User: A phenylalanine sits on a loop at one end of the site I am studying, on an archease domain-containing protein from Chloroflexota. How do replacements in a 70-residue minibinder affect its fit there?

The target sequence is: MISELAGYREVEHTADWELEVWATDMPGLLEQAARGMSLLSGMKLFPEPRLVRSLTLQAFDYETLIVKFLSELLYYAEQEGVGFDKFQLNMDGYDLQAELEGAPLASLDKEIKAVTFHRLAVHQTDGKLWMNVVFDV

The starting binder is: MKYRLRIQREFYDGLFRGAKKAIKEGNEELLEEVLKIAKKEYEKNREYLADKTFEEALEHIARKFREVAR

Computed backbone of the complex, before any changes:
């Protein structure tokens, strides 16, 4: 879902993929980053079976949490052949509890090799959180 | 490579766990040890870990350590 309060958009680049992501809080920012990453990779899911995975992550700042969270989604796609399109995210400081709902991957157009720290910084302006995330492809 | 993301996950989990402890404690000696171990493990797994991503992760950790120490 893309709106003034929360969303993502692809940033035009030469070699790597980049998203601009915004939301009103960190759980929202993580969700929009995940949705944007899925769009960039061309993720398609089978309509069923629906499945749920629980994920707990600990980090020492927001940027590390972002990289860990998105990397775990890539790991699920590679290891289990599943992707997610519904997210329930709860945070305590830099600790994340996630309930991820999705389905088996029907297709994935492009492979993302890594989520990078390149110029990654969460900043706040006008009551929103913003970041750019660069993916190595 | 089917193994790339699993190797990245395991490598960065170890690195970030050690960095978190060093940053929380303000322990520069521990941070230096954590980074030394990470560089050794990186060379072992070089074909699976991108040079740019690794260097930027180390730079991020070092920057965070300096911010917390203030």
């Amino acid at each position: 879902m893309i709106s003034e309060l929360a969303g993502y958009r692809e940033v035009e680049h030469t070699a790597d993929w980049e998203l601009e992501v915004w939301a009103t809080d960190m759980p929202g920012l993580l969700e929009q980053a995940a949705r944007g990453m899925s769009l960039l990779s061309g993720m398609k899911l089978f309509p069923e079976p629906r499945l749920v995975r629980s994920l707990t992550l600990q980090a020492f700042d927001y940027e590390t949490l972002i990289v860990k969270f998105l990397s775990e989604l890539l790991y699920y796609a590679e290891q289990e052949g599943v992707g997610f399109d519904k997210f329930q995210l709860n945070m305590d400081g830099y600790d994340l509890q996630a309930e991820l709902e999705g389905a088996p991957l029907a297709s994935l157009d492009k492979e993302i090799k890594a989520v990078t720290f390149h110029r990654l910084a969460v900043h706040q302006t006008d009551g929103k959180l913003w970041m750019n995330v660069v993916f190595d492809v | 490579m089917k193994y790339r993301l699993r190797i990245q996950r395991e490598f960065y989990d170890g690195l970030f766990r050690g960095a978190k402890k060093a940053i929380k404690e303000g322990n520069e000696e521990l941070l230096e040890e954590v980074l030394k171990i990470a560089k050794k493990e990186y060379e072992k797994n070089r074909e699976y870990l991108a040079d740019k991503t690794f260097e930027e992760a180390l730079e991020h950790i070092a920057r965070k350590f300096r911010e917390v120490a203030r």

Advisor: That residue is the target's F60, and the binder's first and third helices both touch it. All structures and effects described here come from computation, not from experiment.

User: Binder R9, in helix 1, lies against target Y75 and forms a salt bridge with E72. How would you characterise the impact of R9P on the bound state?

Advisor: It is predicted to be greatly destabilised, and no reliable pose emerges. Proline cannot keep the salt bridge and lacks the backbone NH a helix needs, so it probably disrupts both the contact and its support.

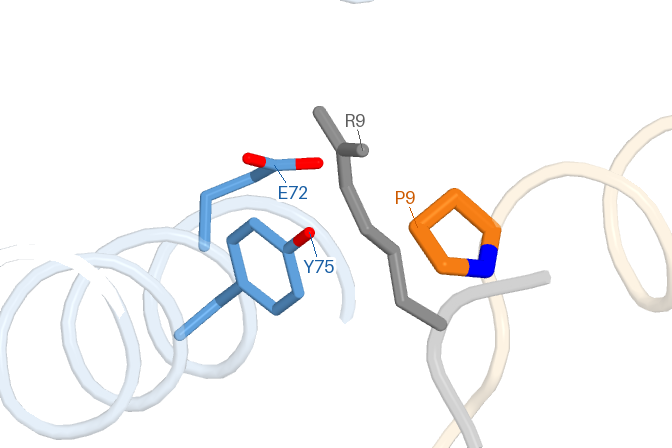
R9P near target E72 and Y75, with the old side chain gray, the new one orange and target residues blue. The close-ups each come from a single predicted structure, whose polar contacts are dashed; some don't hold up in repeat predictions, and the text doesn't count them.

User: Binder A57, in helix 3, rests on target F117. Should the A57F variant bind worse than the running best?

Advisor: Yes, it is predicted to bind far worse. The new ring still meets F117, but binder A19 loses touch with target F60. Extra bulk in a close fit may shift the binder.

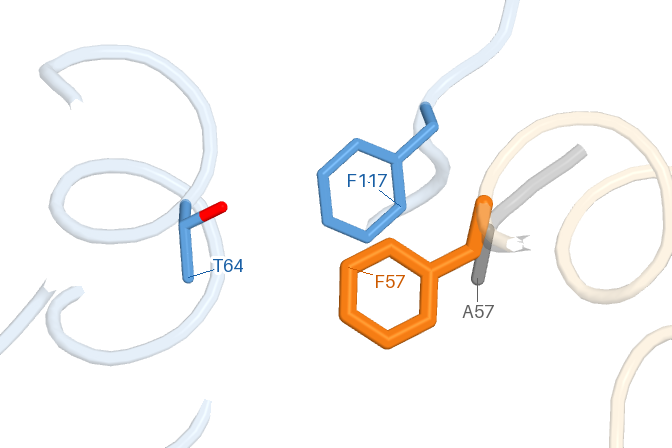
A57F beside target T64 and F117.

User: Binder K20, in helix 1, touches target F60, while L49 in a loop and E67 in helix 3 have no lasting target contact. Do K20E, L49F and E67R together strengthen predicted binding?

Advisor: No, predicted binding gets weaker. E20 still touches F60, but binder F16 and A19 leave that ring, and binder K52 leaves target H118. An acid near target D95 may be unfavorable, though the three replacements cannot be separated.

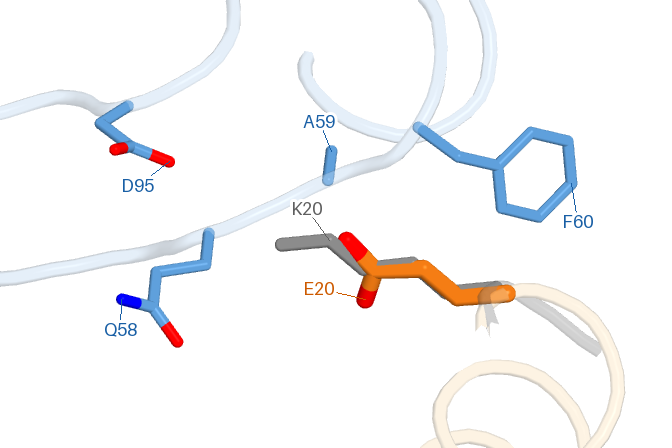
K20E with target Q58, A59, F60 and D95.

User: Another variant changes that same lysine, combining K20R with Y3R and E55Q. The binder's loop residue Y3 grazes target E78, and E55 in helix 3 has no regular partner on the target. Does this compromise modelled binding?

Advisor: No, it is a predicted improvement and becomes the running best. R20 lies along target Q58, A59 and F60, hydrogen-bonds to the A59 backbone and forms a salt bridge with D95. Binder R3 and Q55 make no persistent target contact. Arginine's broad, charged tip plausibly suits this patch, but the gain belongs to the trio.

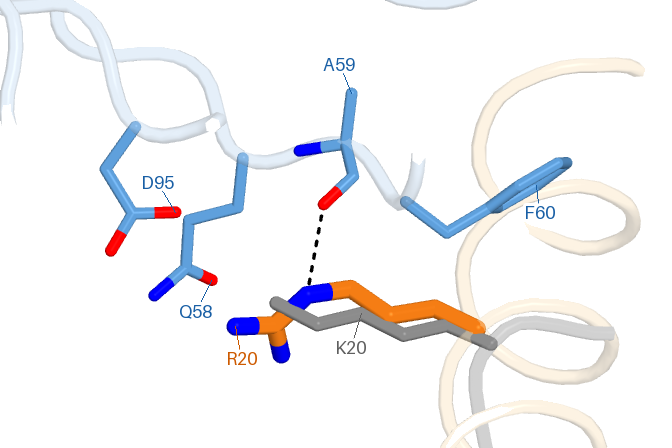
K20R with target Q58, A59, F60 and D95.

User: Binder F16, in helix 1, sits against target T64, K68 and F117. Should I expect F16Y to boost binding?

Advisor: No, expect about the same, so the running best stands. Tyrosine keeps those neighbors, suggesting that the ring does the work and the hydroxyl is tolerated.

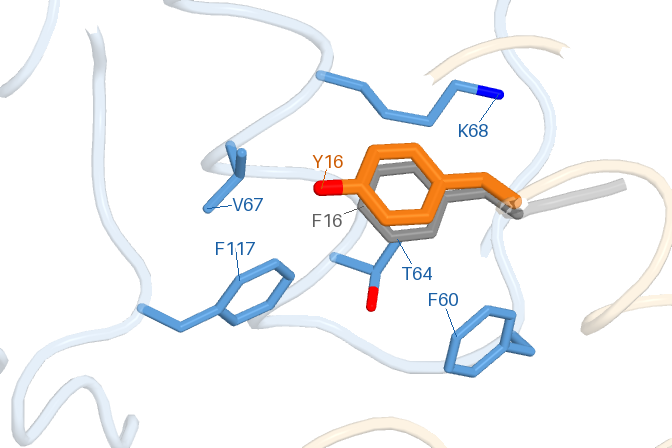
F16Y among target F60, T64, V67, K68 and F117.

User: In helix 1, binder R6 brushes target Y75, and R9 engages Y75 and E72. Is the variant with R6G and R9M a downgrade?

Advisor: Yes, a large predicted downgrade. M9 contacts target S71, E72 and Y75 but forms no salt bridge, and G6 only skims Y75 and E78. The lost charge pair, glycine's tendency to loosen helices, or both could be responsible.

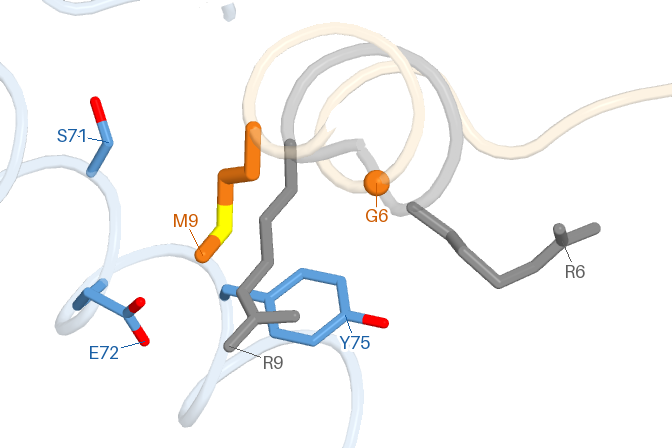
R9M and R6G near target S71, E72 and Y75.

User: Binder R20 spans target F60 and D95. In helix 3, K52 grazes target H118 and E56 hydrogen-bonds to it. What do R20E, K52E and E56D do to the bound state?

Advisor: It is strongly destabilised in the prediction. E20 retains only F60, and the shorter D56 touches target F117 and H118 without the hydrogen bond. E52 remains marginal. Added negative charge facing an acidic site may compound the lost polar contacts.

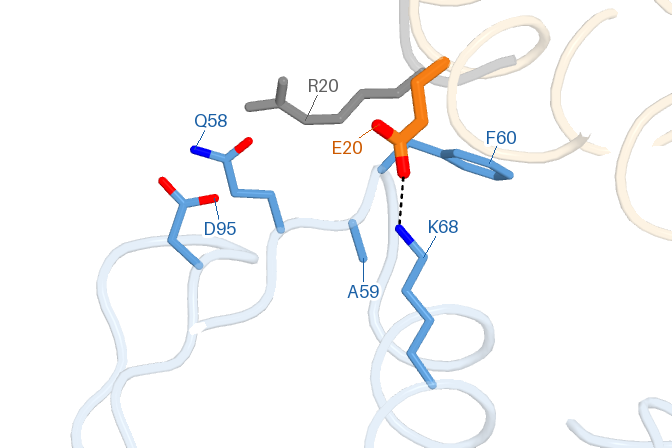
R20E with target Q58, A59, F60, K68 and D95.

User: Binder K64, in helix 3, leans on target F60 and D61. Should K64L, paired with K52E at the fringe of target H118, bind worse than the running best?

Advisor: Yes, much worse, by prediction. L64 keeps both neighbors and E52 stays peripheral, while binder R20 loses its hydrogen bond to target A59. Removing two positive charges, one beside acidic D61, may cost more than leucine's packing returns.

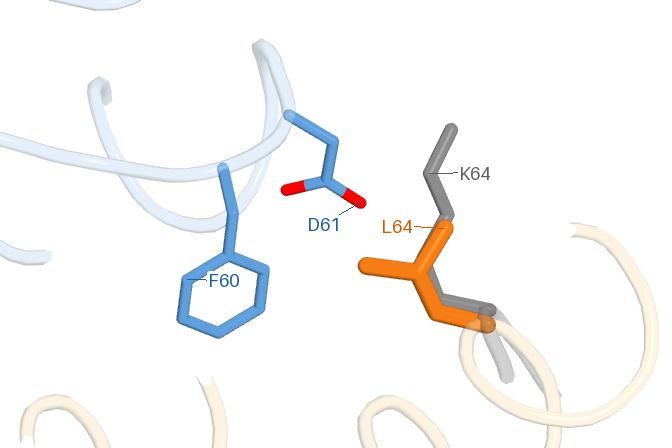
K64L beside target F60 and D61.

User: Binder F16 contacts target T64, K68 and F117, and A19, a turn along, touches F60. Binder H60, in helix 3, hydrogen-bonds to target D61 and meets E63 and F117. Do F16E, A19Y and H60S strengthen computed binding?

Advisor: No, computed binding gets far weaker, with no dependable pose to inspect. Putting a charge in place of a packed ring, enlarging a close-fitting alanine and shortening the histidine could each contribute.

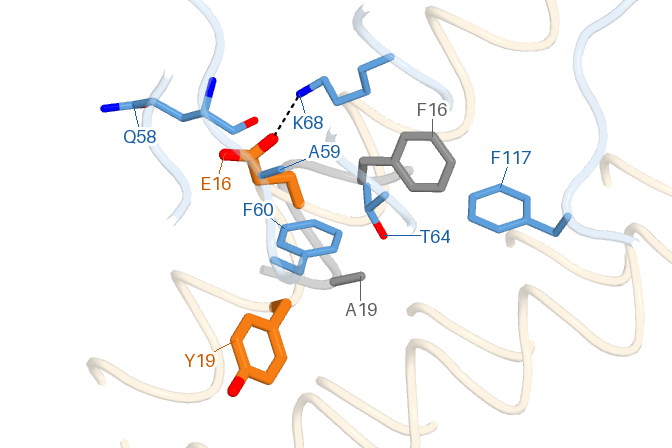
F16E and A19Y near target F60, T64, K68 and F117.

User: The binder's terminal M1 lightly touches target E78, F16 lies on the F117 patch, and K64 on target F60 and D61. Do M1Y, F16W and K64R compromise predicted binding?

Advisor: Yes, they are predicted to compromise it. Yet Y1 reaches target E111, W16 adds F60, and R64 forms salt bridges with D61 and E63. These added contacts do not explain the decline.

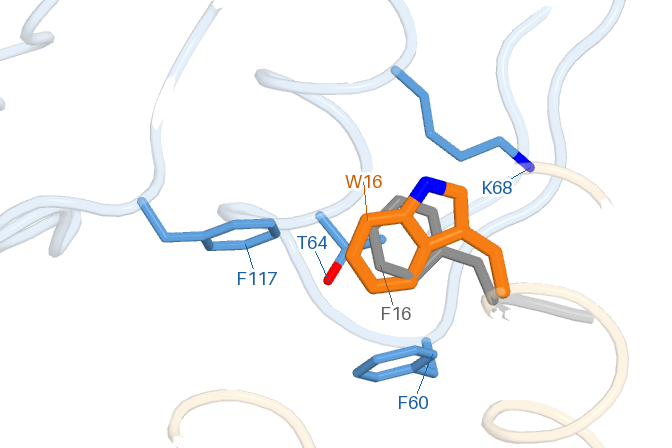
F16W among target F60, T64, K68 and F117.

User: Binder L5, in helix 1, nestles against target L74 and E78. With K52 skimming target H118 and A57 on F117, should I expect L5Y, K52H and A57W to boost binding?

Advisor: No, expect a steep decline. Y5 adds hydrogen bonds to target E111 and the I112 backbone, H52 grazes T116 and D136, and W57 meets V67 and F117. Meanwhile binder A19 and R20 lose contacts on the target's F60 loop. The resemblance to A57F suggests crowding at position 57, although this variant does not isolate it.

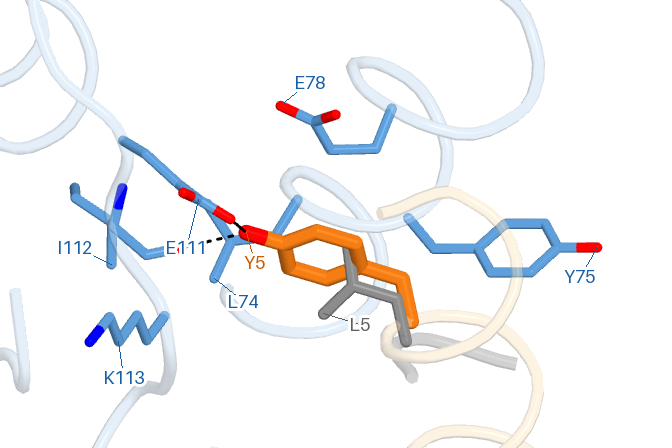
L5Y with target L74, Y75, E78, E111, I112 and K113.

User: Binder H60 sits against target E63 and F117 while hydrogen-bonding to D61. Should H60R alone be considered a downgrade?

Advisor: Yes, a predicted downgrade. Arginine forms salt bridges with D61 and E63 and a hydrogen bond to the target's L120 backbone. However, binder A19 loses target F60, and binder K64 loses D61. The compact histidine may simply fit with less rearrangement.

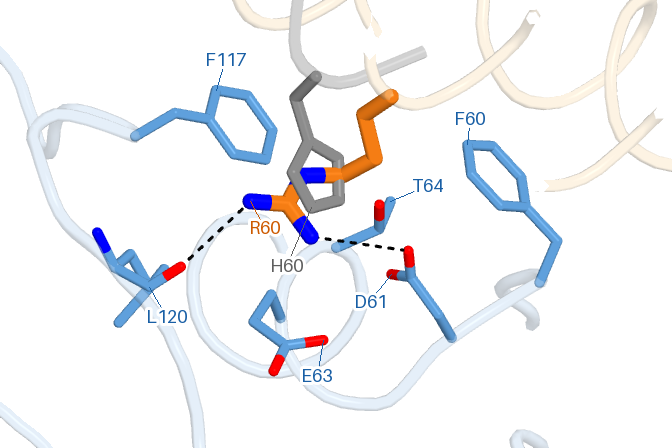
H60R with target D61, E63, F117 and L120.

User: How do F16L and A19K affect the bound state, given that binder F16 meets target T64, K68 and F117, and A19 meets F60?

Advisor: The modelled bound state is severely destabilised, and its geometry is uncertain. Leucine may cover the patch less well than a flat ring, or lysine may be too long beside F60.

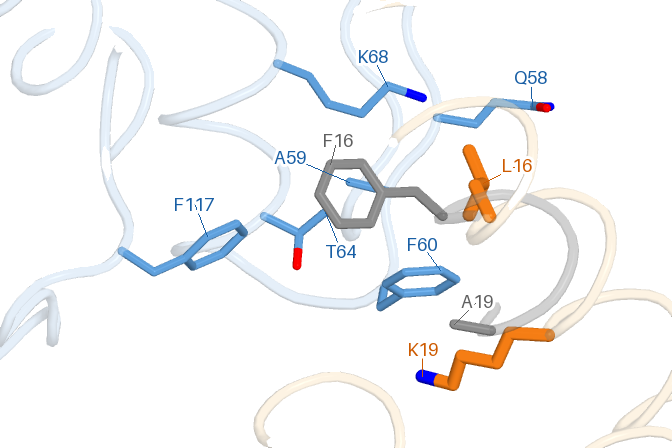
F16L and A19K near target F60, T64, K68 and F117.

User: Binder D51, in helix 3, makes no sustained contact with the target. Should D51E bind worse than the running best?

Advisor: No, it is predicted to bind better, and it is carried forward. E51 has no sustained target contact either, so the interface offers no explanation. Glutamate generally favors helices more than aspartate does, which might steady helix 3.

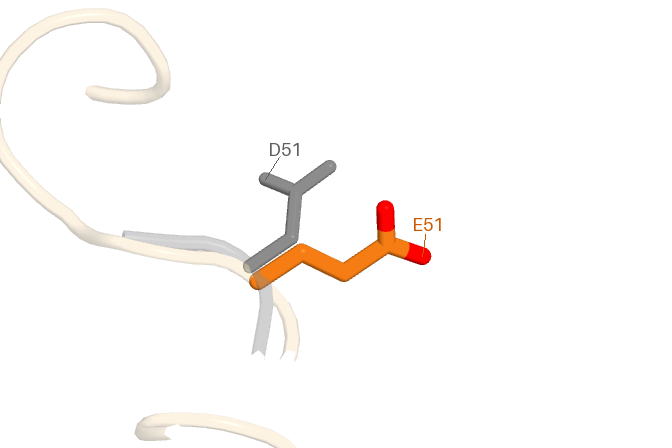
D51E, with no target residue close enough to be drawn.

User: Binder R20 contacts target Q58, A59 and F60 and pairs with D95. Does R20H strengthen modelled binding?

Advisor: No, modelled binding stays about the same, and R20 is retained. Histidine touches only F60, and binder A19 slips off that ring. The arginine's salt bridge and hydrogen bond therefore look dispensable, and a flat group against F60 may be enough.

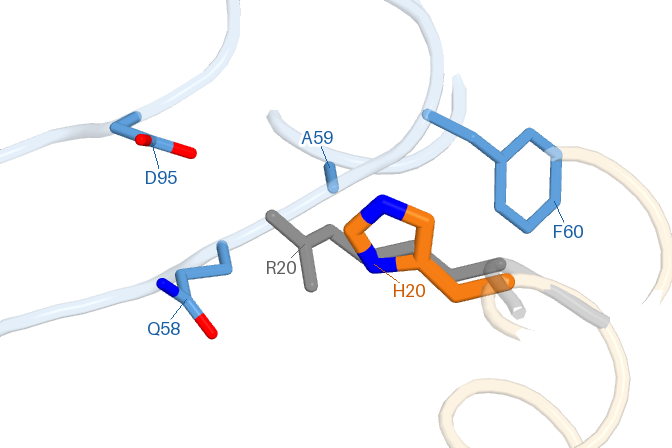
R20H with target Q58, A59, F60 and D95.

User: In the running best, binder L5 rests on target E78, and F16 on T64, K68 and F117. Do L5Q and F16Y compromise predicted binding?

Advisor: No, the pair is a predicted improvement, and both join the running best. Q5 lies against target L74, Y75 and E78 and hydrogen-bonds to the backbones of I112 and K113, while its own backbone bonds to E78. Y16 keeps the same neighbors. Since F16Y alone makes little difference in an earlier variant, glutamine is the likelier contributor, perhaps because its amide satisfies backbone groups that leucine cannot.

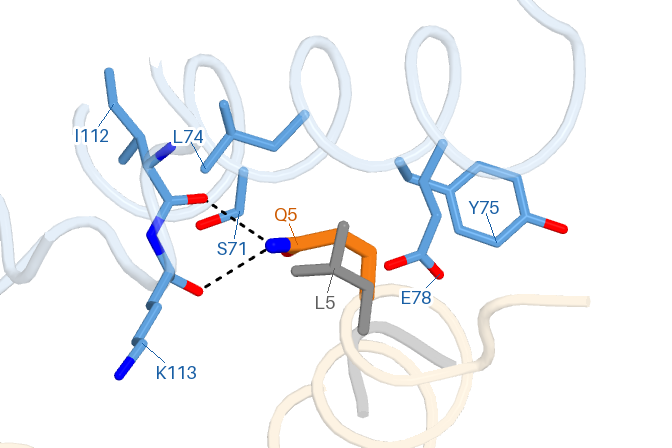
L5Q among target L74, Y75, E78, I112 and K113.

User: Binder A57 still rests on target F117. Should I expect A57F to boost binding in this background?

Advisor: No, expect a decline. F57 touches F117, but binder Y16 no longer does. Again, a large side chain here seems to displace contacts made by helix 1.

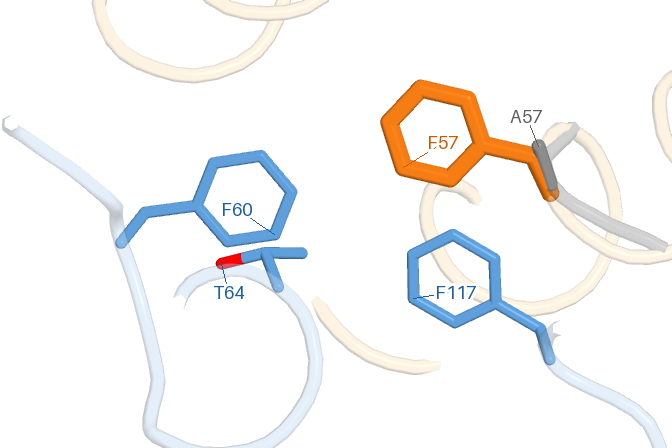
A57F near target F60, T64 and F117.

User: Binder R6 now lies on target Y75 and Q79, A57 on F117, and K64 on F60 and D61. Is the variant with R6Q, A57M and K64N a downgrade?

Advisor: Yes, a large one in the prediction. Q6 keeps its neighbors and adds a backbone hydrogen bond to target E78, M57 stays on F117, and N64 touches F60 and hydrogen-bonds to D61. Binder A19 loses F60. Bulk at position 57 and the removal of two positive charges are both plausible causes.

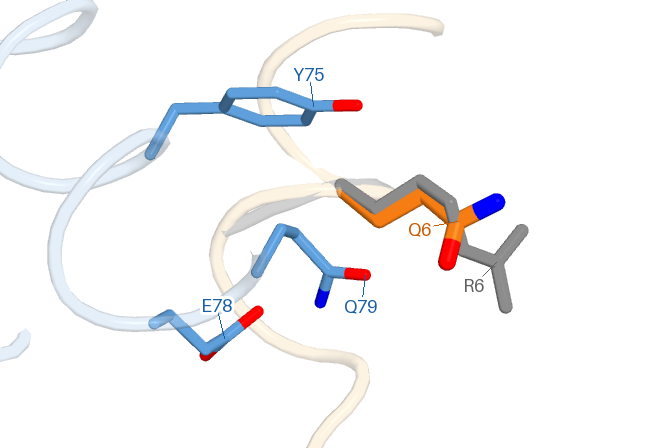
R6Q beside target Y75, E78 and Q79.

User: Which design comes out best overall?

Advisor: The one carrying Y3R, L5Q, F16Y, K20R, D51E and E55Q. It is predicted to bind far better than the start, with a confidently modelled interface.

Its sequence is: MKRRQRIQREFYDGLYRGARKAIKEGNEELLEEVLKIAKKEYEKNREYLAEKTFQEALEHIARKFREVAR

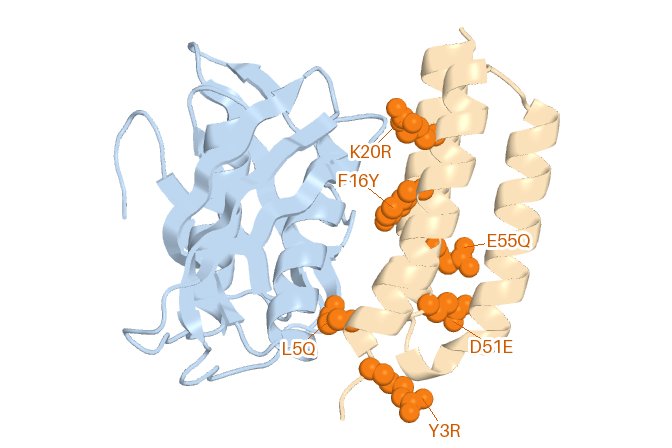
The whole final complex, with the target pale blue, the binder pale orange and the side chains that differ from the start as orange spheres.

User: What does this target want from a binder?

Advisor: On helix 1, the predictions favor glutamine at position 5 to reach the backbone of target I112 and K113, and arginines at 6 and 9 along target Y75, the latter pairing with E72. They favor phenylalanine or tyrosine at 16 against target T64, K68 and F117. Around target F60, they support keeping a small residue at 19 and arginine or histidine at 20.

On helix 3, they favor glutamate at 56 for target H118, alanine at 57 against F117, and histidine at 60 and lysine at 64 beside D61, with glutamate at 51 away from the interface. The preferences at 6, 19, 56 and 64 are less certain because they rest on combined replacements.

The predictions argue against proline at 9, bulk at 57 and arginine at 60, and more tentatively against acids at 16, 20 or 52. Extra salt bridges alone are a poor guide, as variants that gain them can still fare worse.